# Reading an antibody interface on a Klebsiella response regulator

The target is a response regulator from Klebsiella pneumoniae, or possibly one domain of it, and the binder is an antibody Fv. All structures and outcomes here are computed, not measured.

Target: MPDLNDGDLTEERNISVVLINRYPLESIAIKTLLENKGVSVTGEAINGMDALRIVDQLQPNTIIVDVDLPDIDGIGLVETLRKRLYKGSGFVE

Starting design: VH: EVKLVESGGGLVKPGGSLKLSCAASGFNINDVFMSWVRQTPEKRLEWVATIHLEAGLTYSLDSVKGRFTFFRDNARNTLYLQMSSLRSEDTAMYFCSRDSPGILLAYWGQGTLVTVSS VL: DVLMTQTPLSLPVGLGDQASISCRSSQSLVYENGLNQFEWYLQKPGQSPKLLIYKISNRASGVPDRFSGSGSGTDFTLKISRVEAEDLGVYYCFQAKNGPSTFGGGTKLEIK

A model of the two together, with the target as the first chain:
Amino acid sequence: MPDLNDGDLTEERNISVVLINRYPLESIAIKTLLENKGVSVTGEAINGMDALRIVDQLQPNTIIVDVDLPDIDGIGLVETLRKRLYKGSGFVE
Amino acid sequence: EVKLVESGGGLVKPGGSLKLSCAASGFNINDVFMSWVRQTPEKRLEWVATIHLEAGLTYSLDSVKGRFTFFRDNARNTLYLQMSSLRSEDTAMYFCSRDSPGILLAYWGQGTLVTVSS
Amino acid sequence: DVLMTQTPLSLPVGLGDQASISCRSSQSLVYENGLNQFEWYLQKPGQSPKLLIYKISNRASGVPDRFSGSGSGTDFTLKISRVEAEDLGVYYCFQAKNGPSTFGGGTKLEIK
């Protein structure tokens, strides 16, 4: 189960989440749960290549990353993405 | 200023090998997506590969997998394409390119010509 | 693989005319992730391709506003409102949504 930084979510900060998951049904479920809690998923990617591109463009506050990606280990992806974000949280499932 | 210069092209017989270089300046090749695109004698463009060196990601055409490998020289800020088992259909002008945020093939070099002929 | 079909293959125009170039994909290119990985390039004789349009409709730096890109799904269009001599060459579309990434076959813009 992915976790959020519960204490830091505010509407005024315009919290942004990018969801990185290769499996469509998991992505839909996670997005639905987040949106029911008032958290907006502003971007999605199904592999590491698209994730690197979309994170560079969007600079999200939070990323949620599946460990089982088709092109890169999800832990390795989180390490690369953290170097590219000024602030942000990552969770590997 | 971003600059890309390809080199290493030439004439080679089928089954032969050739190493292409993409010398980059104005940016670190490890920080961006780098791509190889080739243009056939018929002027068709064909994407060959996209590489993110920092992330260790490589994507390429199935037809070149096992024959084309990619590696770097950080001291020279240069991406290499090692081609082997070359075929006549690999004959093309080879370009390297790098991305920018939101842009896939933002900067292109001048190209280097590879001719595979018996 | 996604086949990208450009029409026309050759487009003779008069200077000052409007030109329209079509790129159709064999599969729907639905860009849900905001990346909009579709671009247009111009290759002038003896030169490498140069970026004109990225993310379907955004002009690259230095590209005049007479160039506009549009489209969605399977249909994409590049328009030039008033063709100038510097616009002559071969135009290519490109998608990177579905691997392998693929180019259209090109459209040669030339003077009548």

The site centres on a helix bearing M49, D50, L52, R53, I54 and Q57, flanked by loop residues D71 and I72 and helical T80 and R84. Binder residues are marked heavy or light and numbered sequentially along each chain; unmarked residues are the target's. Each variant is built on and compared with the working design, the best so far.

## Variant 1

Problem: Are heavy D31->Q, F33->Y and L57->F favourable for binding?

Solution: No, they are predicted to be very unfavourable. In the starting design, heavy F33 (CDR-H1) rests on M49, L52 and R53, heavy L57 (CDR-H2) on D71 and I72, and heavy D31 makes a backbone hydrogen bond to R84. The variant has no reliable placement; larger side chains may crowd these contacts.

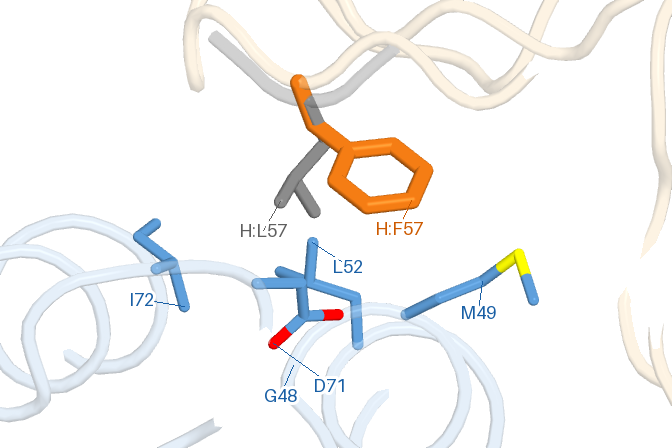
Heavy L57->F overlaid on the earlier pose near M49, D71 and I72, with old side chains gray, new ones orange and target residues blue. The close-ups each come from a single predicted structure, whose polar contacts are dashed; the text follows the consensus of the predictions, so the two can differ.

## Variant 2

Problem: True or false: heavy F33->W with light N33->L and L35->F costs some binding.

Solution: True, binding is predicted to fall. In CDR-L1, light L35 lies against D50, R53 and I54, while light N33 only grazes E44, D50 and I54. The new pose is uncertain, but enlarging two packed residues may overfill the interface.

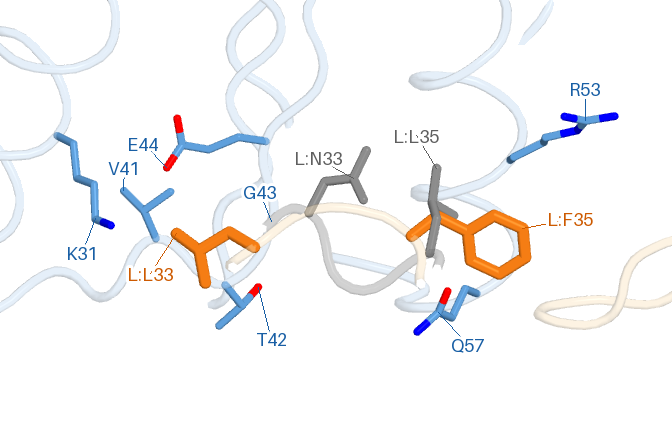
Light N33->L and L35->F near E44, R53 and Q57.

## Variant 3

Problem: Explain briefly how heavy D99->R and light N33->D change binding.

Solution: They severely erode predicted binding. Heavy D99 (CDR-H3) forms a salt bridge with R53, which arginine would repel. Light D33 would also bring an acid toward E44 and D50. Both clashes are inferred, since no dependable pose emerges.

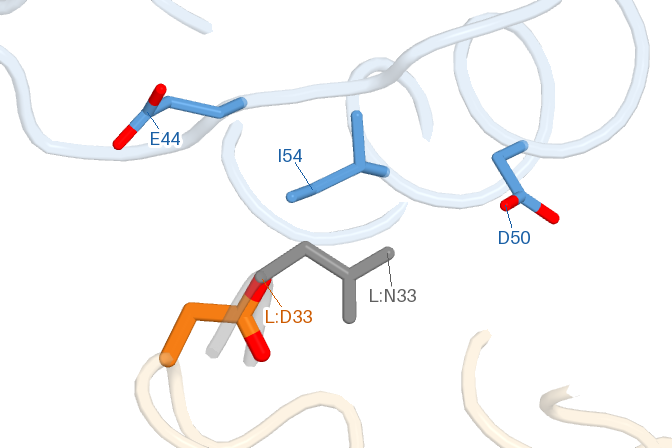
Light N33->D overlaid on the earlier pose near E44, D50 and I54.

## Variant 4

Problem: Say whether heavy L57->T and I103->F with light L35->V compromise binding.

Solution: Yes, modelled binding is badly compromised. Two packed leucines shrink, perhaps losing nonpolar contact with I72 and I54, while heavy I103 (CDR-H3), which only brushes R53, grows. The new contacts are unresolved.

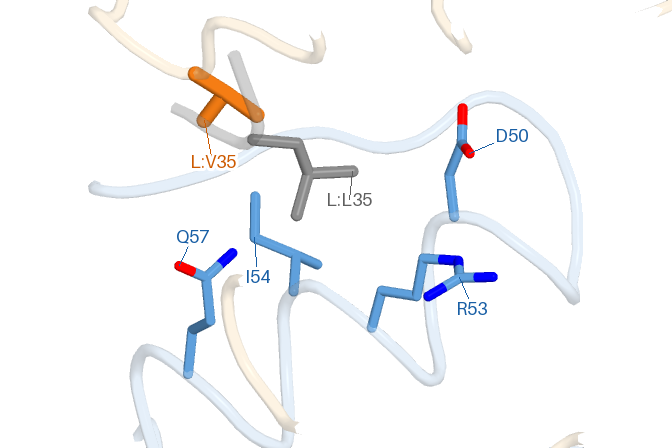
Light L35->V overlaid on the earlier pose near D50, R53 and I54.

## Variant 5

Problem: Heavy L57->I with light N33->Y and K97->L: good idea or bad idea?

Solution: A bad idea by prediction, as binding drops sharply. Heavy 57 stays aliphatic, light 33 gains a ring, and light K97 (CDR-L3), which has no lasting target contact, loses its charge. The variant cannot be placed reliably, and the contacts do not explain why.

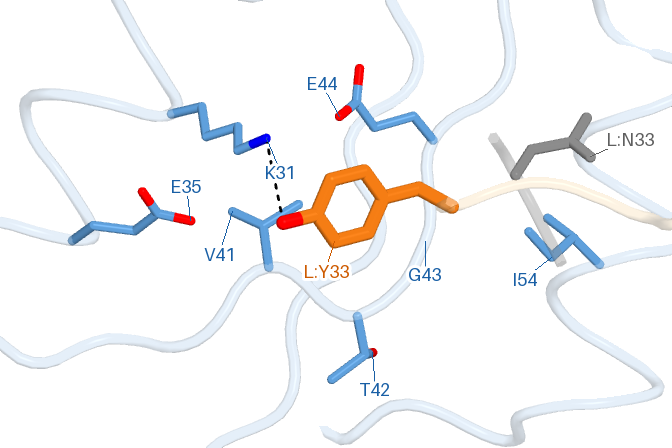
Light N33->Y near T42, G43 and E44.

## Variant 6

Problem: Do heavy D99->E with light Y31->E and N33->G leave affinity intact?

Solution: No, predicted affinity drops. Heavy 99 keeps the charge that pairs with R53. Light Y31 has no persistent contact, but an acid there and a flexible glycine nearby might unsettle CDR-L1 beside the acidic E44. No trustworthy pose confirms this.

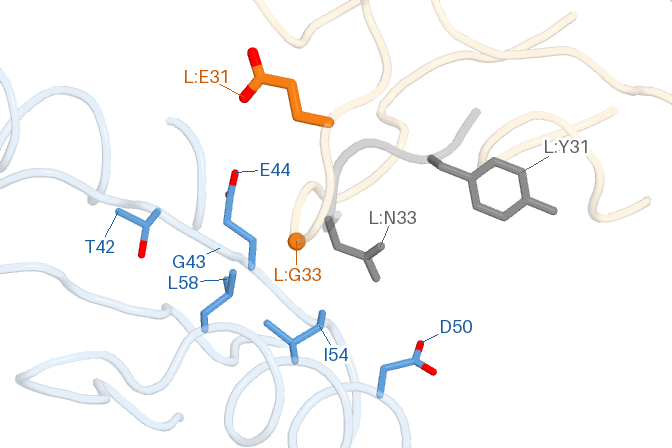
Light N33->G and Y31->E near E44, D50 and I54.

## Variant 7

Problem: Could you say whether heavy D31->R, Y59->F and G102->H are favourable?

Solution: They are computed to be strongly unfavourable, with no settled pose. Heavy Y59 (CDR-H2) lies against M49 and D71 and hydrogen-bonds to D71, which phenylalanine's side chain cannot do. Heavy R31 may repel R84, and histidine adds bulk where heavy G102 skims Q57.

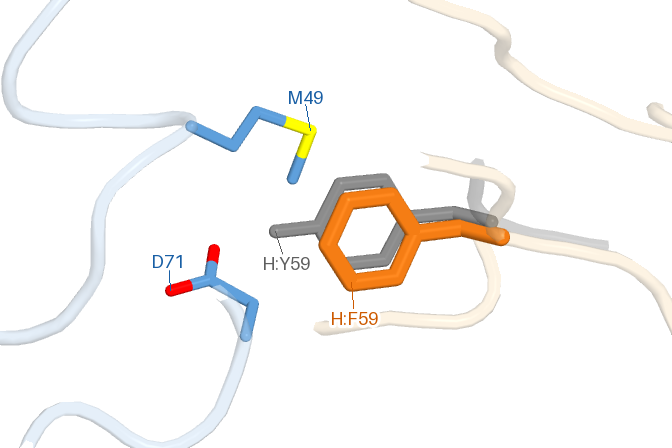
Heavy Y59->F overlaid on the earlier pose near M49 and D71.

## Variant 8

Problem: True or false: heavy I103->H and light K55->N cost some binding.

Solution: True, and the predicted loss is large. Light K55 (CDR-L2) hydrogen-bonds to Q57, and the shorter asparagine may not reach. Heavy H103 puts a polar ring near R53. With the pose in doubt, neither can be singled out.

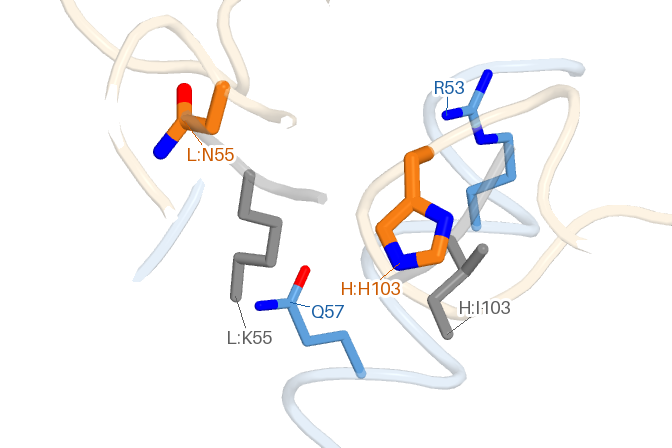
Heavy I103->H and light K55->N near R53 and Q57.

## Variant 9

Problem: Explain how heavy F33->L and G102->L change binding.

Solution: Predicted binding erodes greatly, and the placement is unreliable. Leucine keeps heavy 33 nonpolar but lacks the flat ring covering M49, L52 and R53. At heavy 102, it may crowd Q57 or disturb a turn that needs glycine.

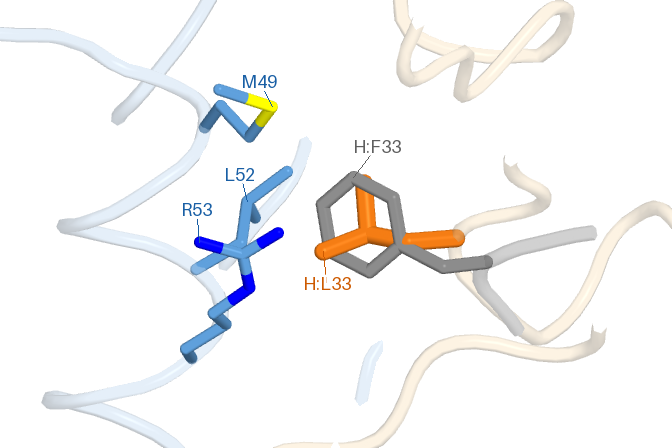
Heavy F33->L near M49, L52 and R53.

## Variant 10

Problem: Say whether heavy E54->W, A55->P and Y59->F compromise binding.

Solution: Yes, severely, according to the prediction. All three lie in CDR-H2. Heavy E54 touches T80 and pairs with R84, and tryptophan removes its charge. Proline may distort the loop where heavy A55 grazes L52, I72 and T80, and the hydroxyl facing D71 goes too. No clear pose results.

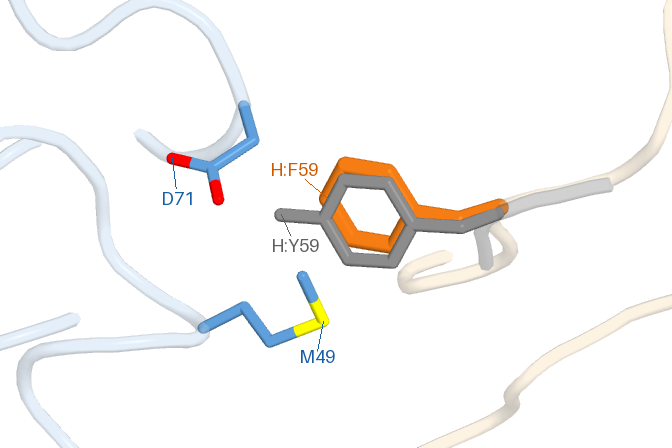
Heavy Y59->F overlaid on the earlier pose beside M49 and D71.

## Variant 11

Problem: Heavy F33->H and G102->A: good idea or bad idea?

Solution: A bad idea in the model; binding falls steeply and the pose is uncertain. Histidine offers a polar ring to the greasy M49 and L52. All four replacements of heavy F33 fare worse, suggesting that phenylalanine fits closely, although none comes alone.

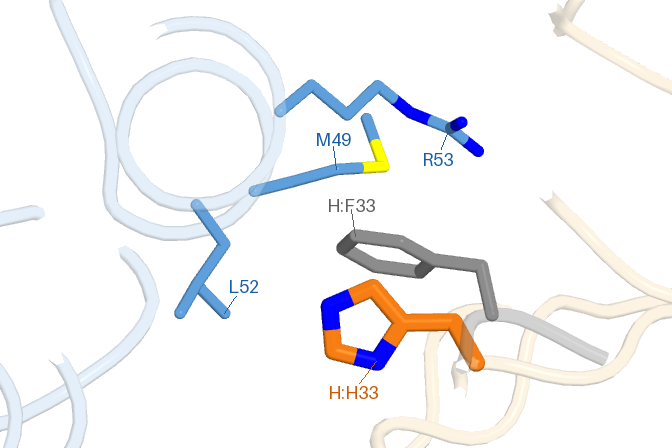
Heavy F33->H near M49, L52 and R53.

## Variant 12

Problem: Do light N33->Y and A96->D leave affinity intact?

Solution: Predicted affinity actually increases, and this becomes the working design. Where asparagine made glancing contact, light Y33 lies along T42, G43 and E44; glycine's lack of a side chain probably leaves room for the ring. Light 96 (CDR-L3), previously without steady contact, gains a salt bridge to R53. Variant 5 also has this tyrosine, so its companions evidently matter.

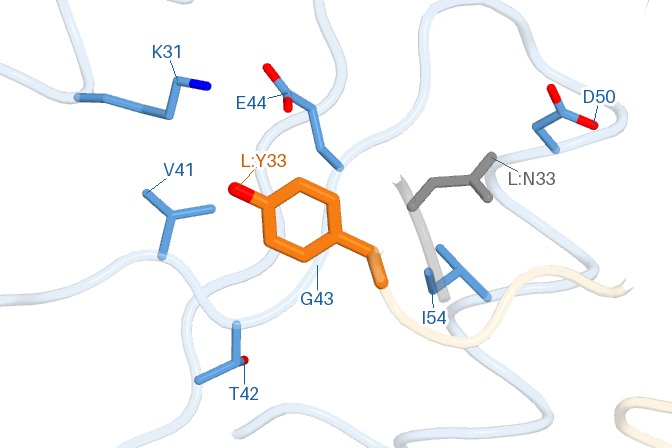
Light N33->Y near T42, G43 and E44.

## Variant 13

Problem: Are heavy L57->I and light P100->L favourable for binding?

Solution: Yes, they are predicted to be favourable, and both carry forward. Heavy I57 keeps D71 and I72 and adds G48 and M49, suggesting that its branching suits this patch. Light 100 (CDR-L3) has no steady contact either way. Heavy T50 now meets M49 and light Y33 reaches K31, though heavy E54 leaves T80 and light D96 sits near the like-charged D50. With both heavy I57 and light Y33 tolerated here, light K97->L becomes the suspect in variant 5.

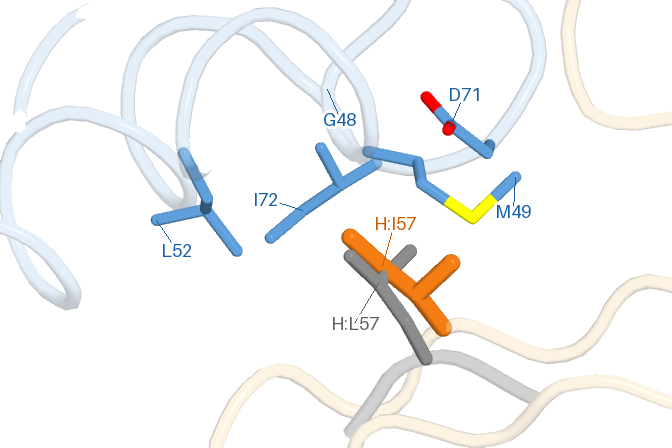
Heavy L57->I near G48, M49, D71 and I72.

## Variant 14

Problem: True or false: heavy D99->E and S100->T with light V30->L cost some binding.

Solution: False; predicted binding rises, and all three join the working design. Heavy E99 keeps the R53 salt bridge and also lies against that arginine, plausibly through its extra methylene. The other two positions have no steady target contact before or after. Light Q37 gains a hydrogen bond to D50, while heavy F33 loses its packing against R53, and light Y33 against K31 and V41. Variant 6 shares the glutamate, so its loss may stem from the light mutations.

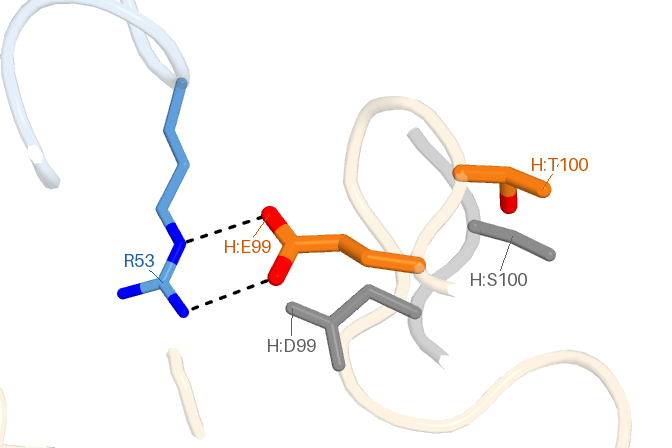
Heavy D99->E and S100->T near R53.

## Variant 15

Problem: Explain how heavy D31->K and L104->V with light Y33->F change binding.

Solution: They erode predicted binding, so the working design stands. Light F33 still covers T42, G43 and E44 and rests on K31, but lacks the tyrosine's hydrogen bonds to K31 and E44. Heavy K31 loses the backbone bond to R84 and only brushes K83 and R84, perhaps through repulsion. Heavy 104 (CDR-H3) grazes R53 either way. Light Q37 loses its bonds to D50 and R53. New contacts, heavy E54 with K83 and heavy Y59 with N47, apparently do not compensate.

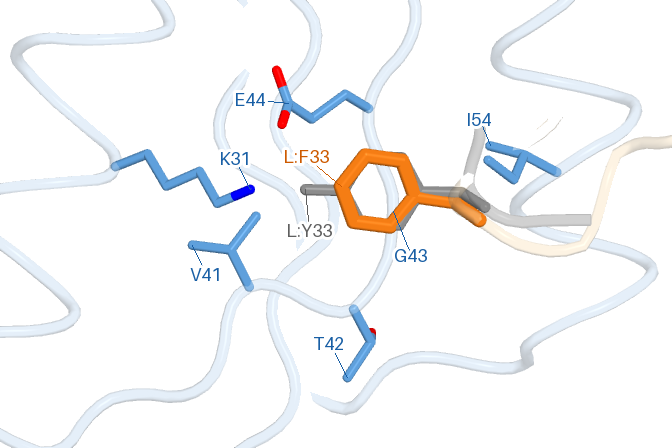
Light Y33->F near K31, T42, G43 and E44.

## The final design

Variant 14 is the best overall, with a confidently modelled interface and far better predicted binding than the start. It carries heavy L57->I, D99->E and S100->T, and light V30->L, N33->Y, A96->D and P100->L.

Final design: VH: EVKLVESGGGLVKPGGSLKLSCAASGFNINDVFMSWVRQTPEKRLEWVATIHLEAGITYSLDSVKGRFTFFRDNARNTLYLQMSSLRSEDTAMYFCSRETPGILLAYWGQGTLVTVSS VL: DVLMTQTPLSLPVGLGDQASISCRSSQSLLYEYGLNQFEWYLQKPGQSPKLLIYKISNRASGVPDRFSGSGSGTDFTLKISRVEAEDLGVYYCFQDKNGLSTFGGGTKLEIK

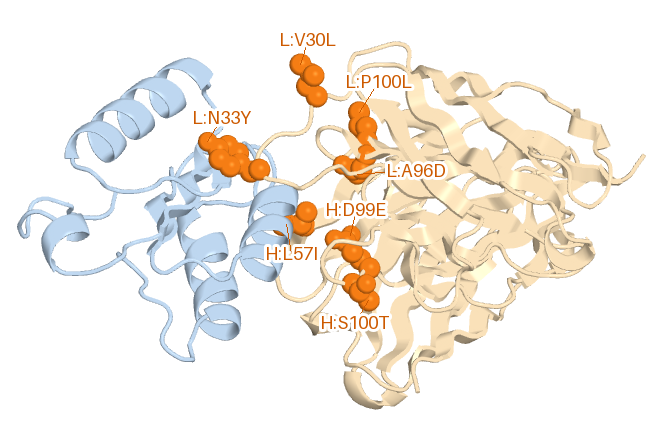
The final complex, with the target pale blue, the binder pale orange and side chains that differ from the start as orange spheres.

## What this target wants

The predictions favor acids around R53, at heavy E99 and light D96, and nonpolar cover for the M49 region from heavy F33 and I57, with heavy H52 against L52. Light L35 covers D50, R53 and I54. Tyrosines at heavy 59 and light 33 combine packing with hydrogen bonds, to D71 and to K31 and E44 respectively. Light Q37 bonds to D50 and R53, light K55 to Q57, and acidic heavy D31 and E54 face R84 and K83.

The predictions disfavor positive charge facing R53 or R84, replacing heavy F33 or G102, resizing light L35, and removing either tyrosine's hydroxyl. Because every variant combines mutations, these preferences are inferences rather than isolated effects.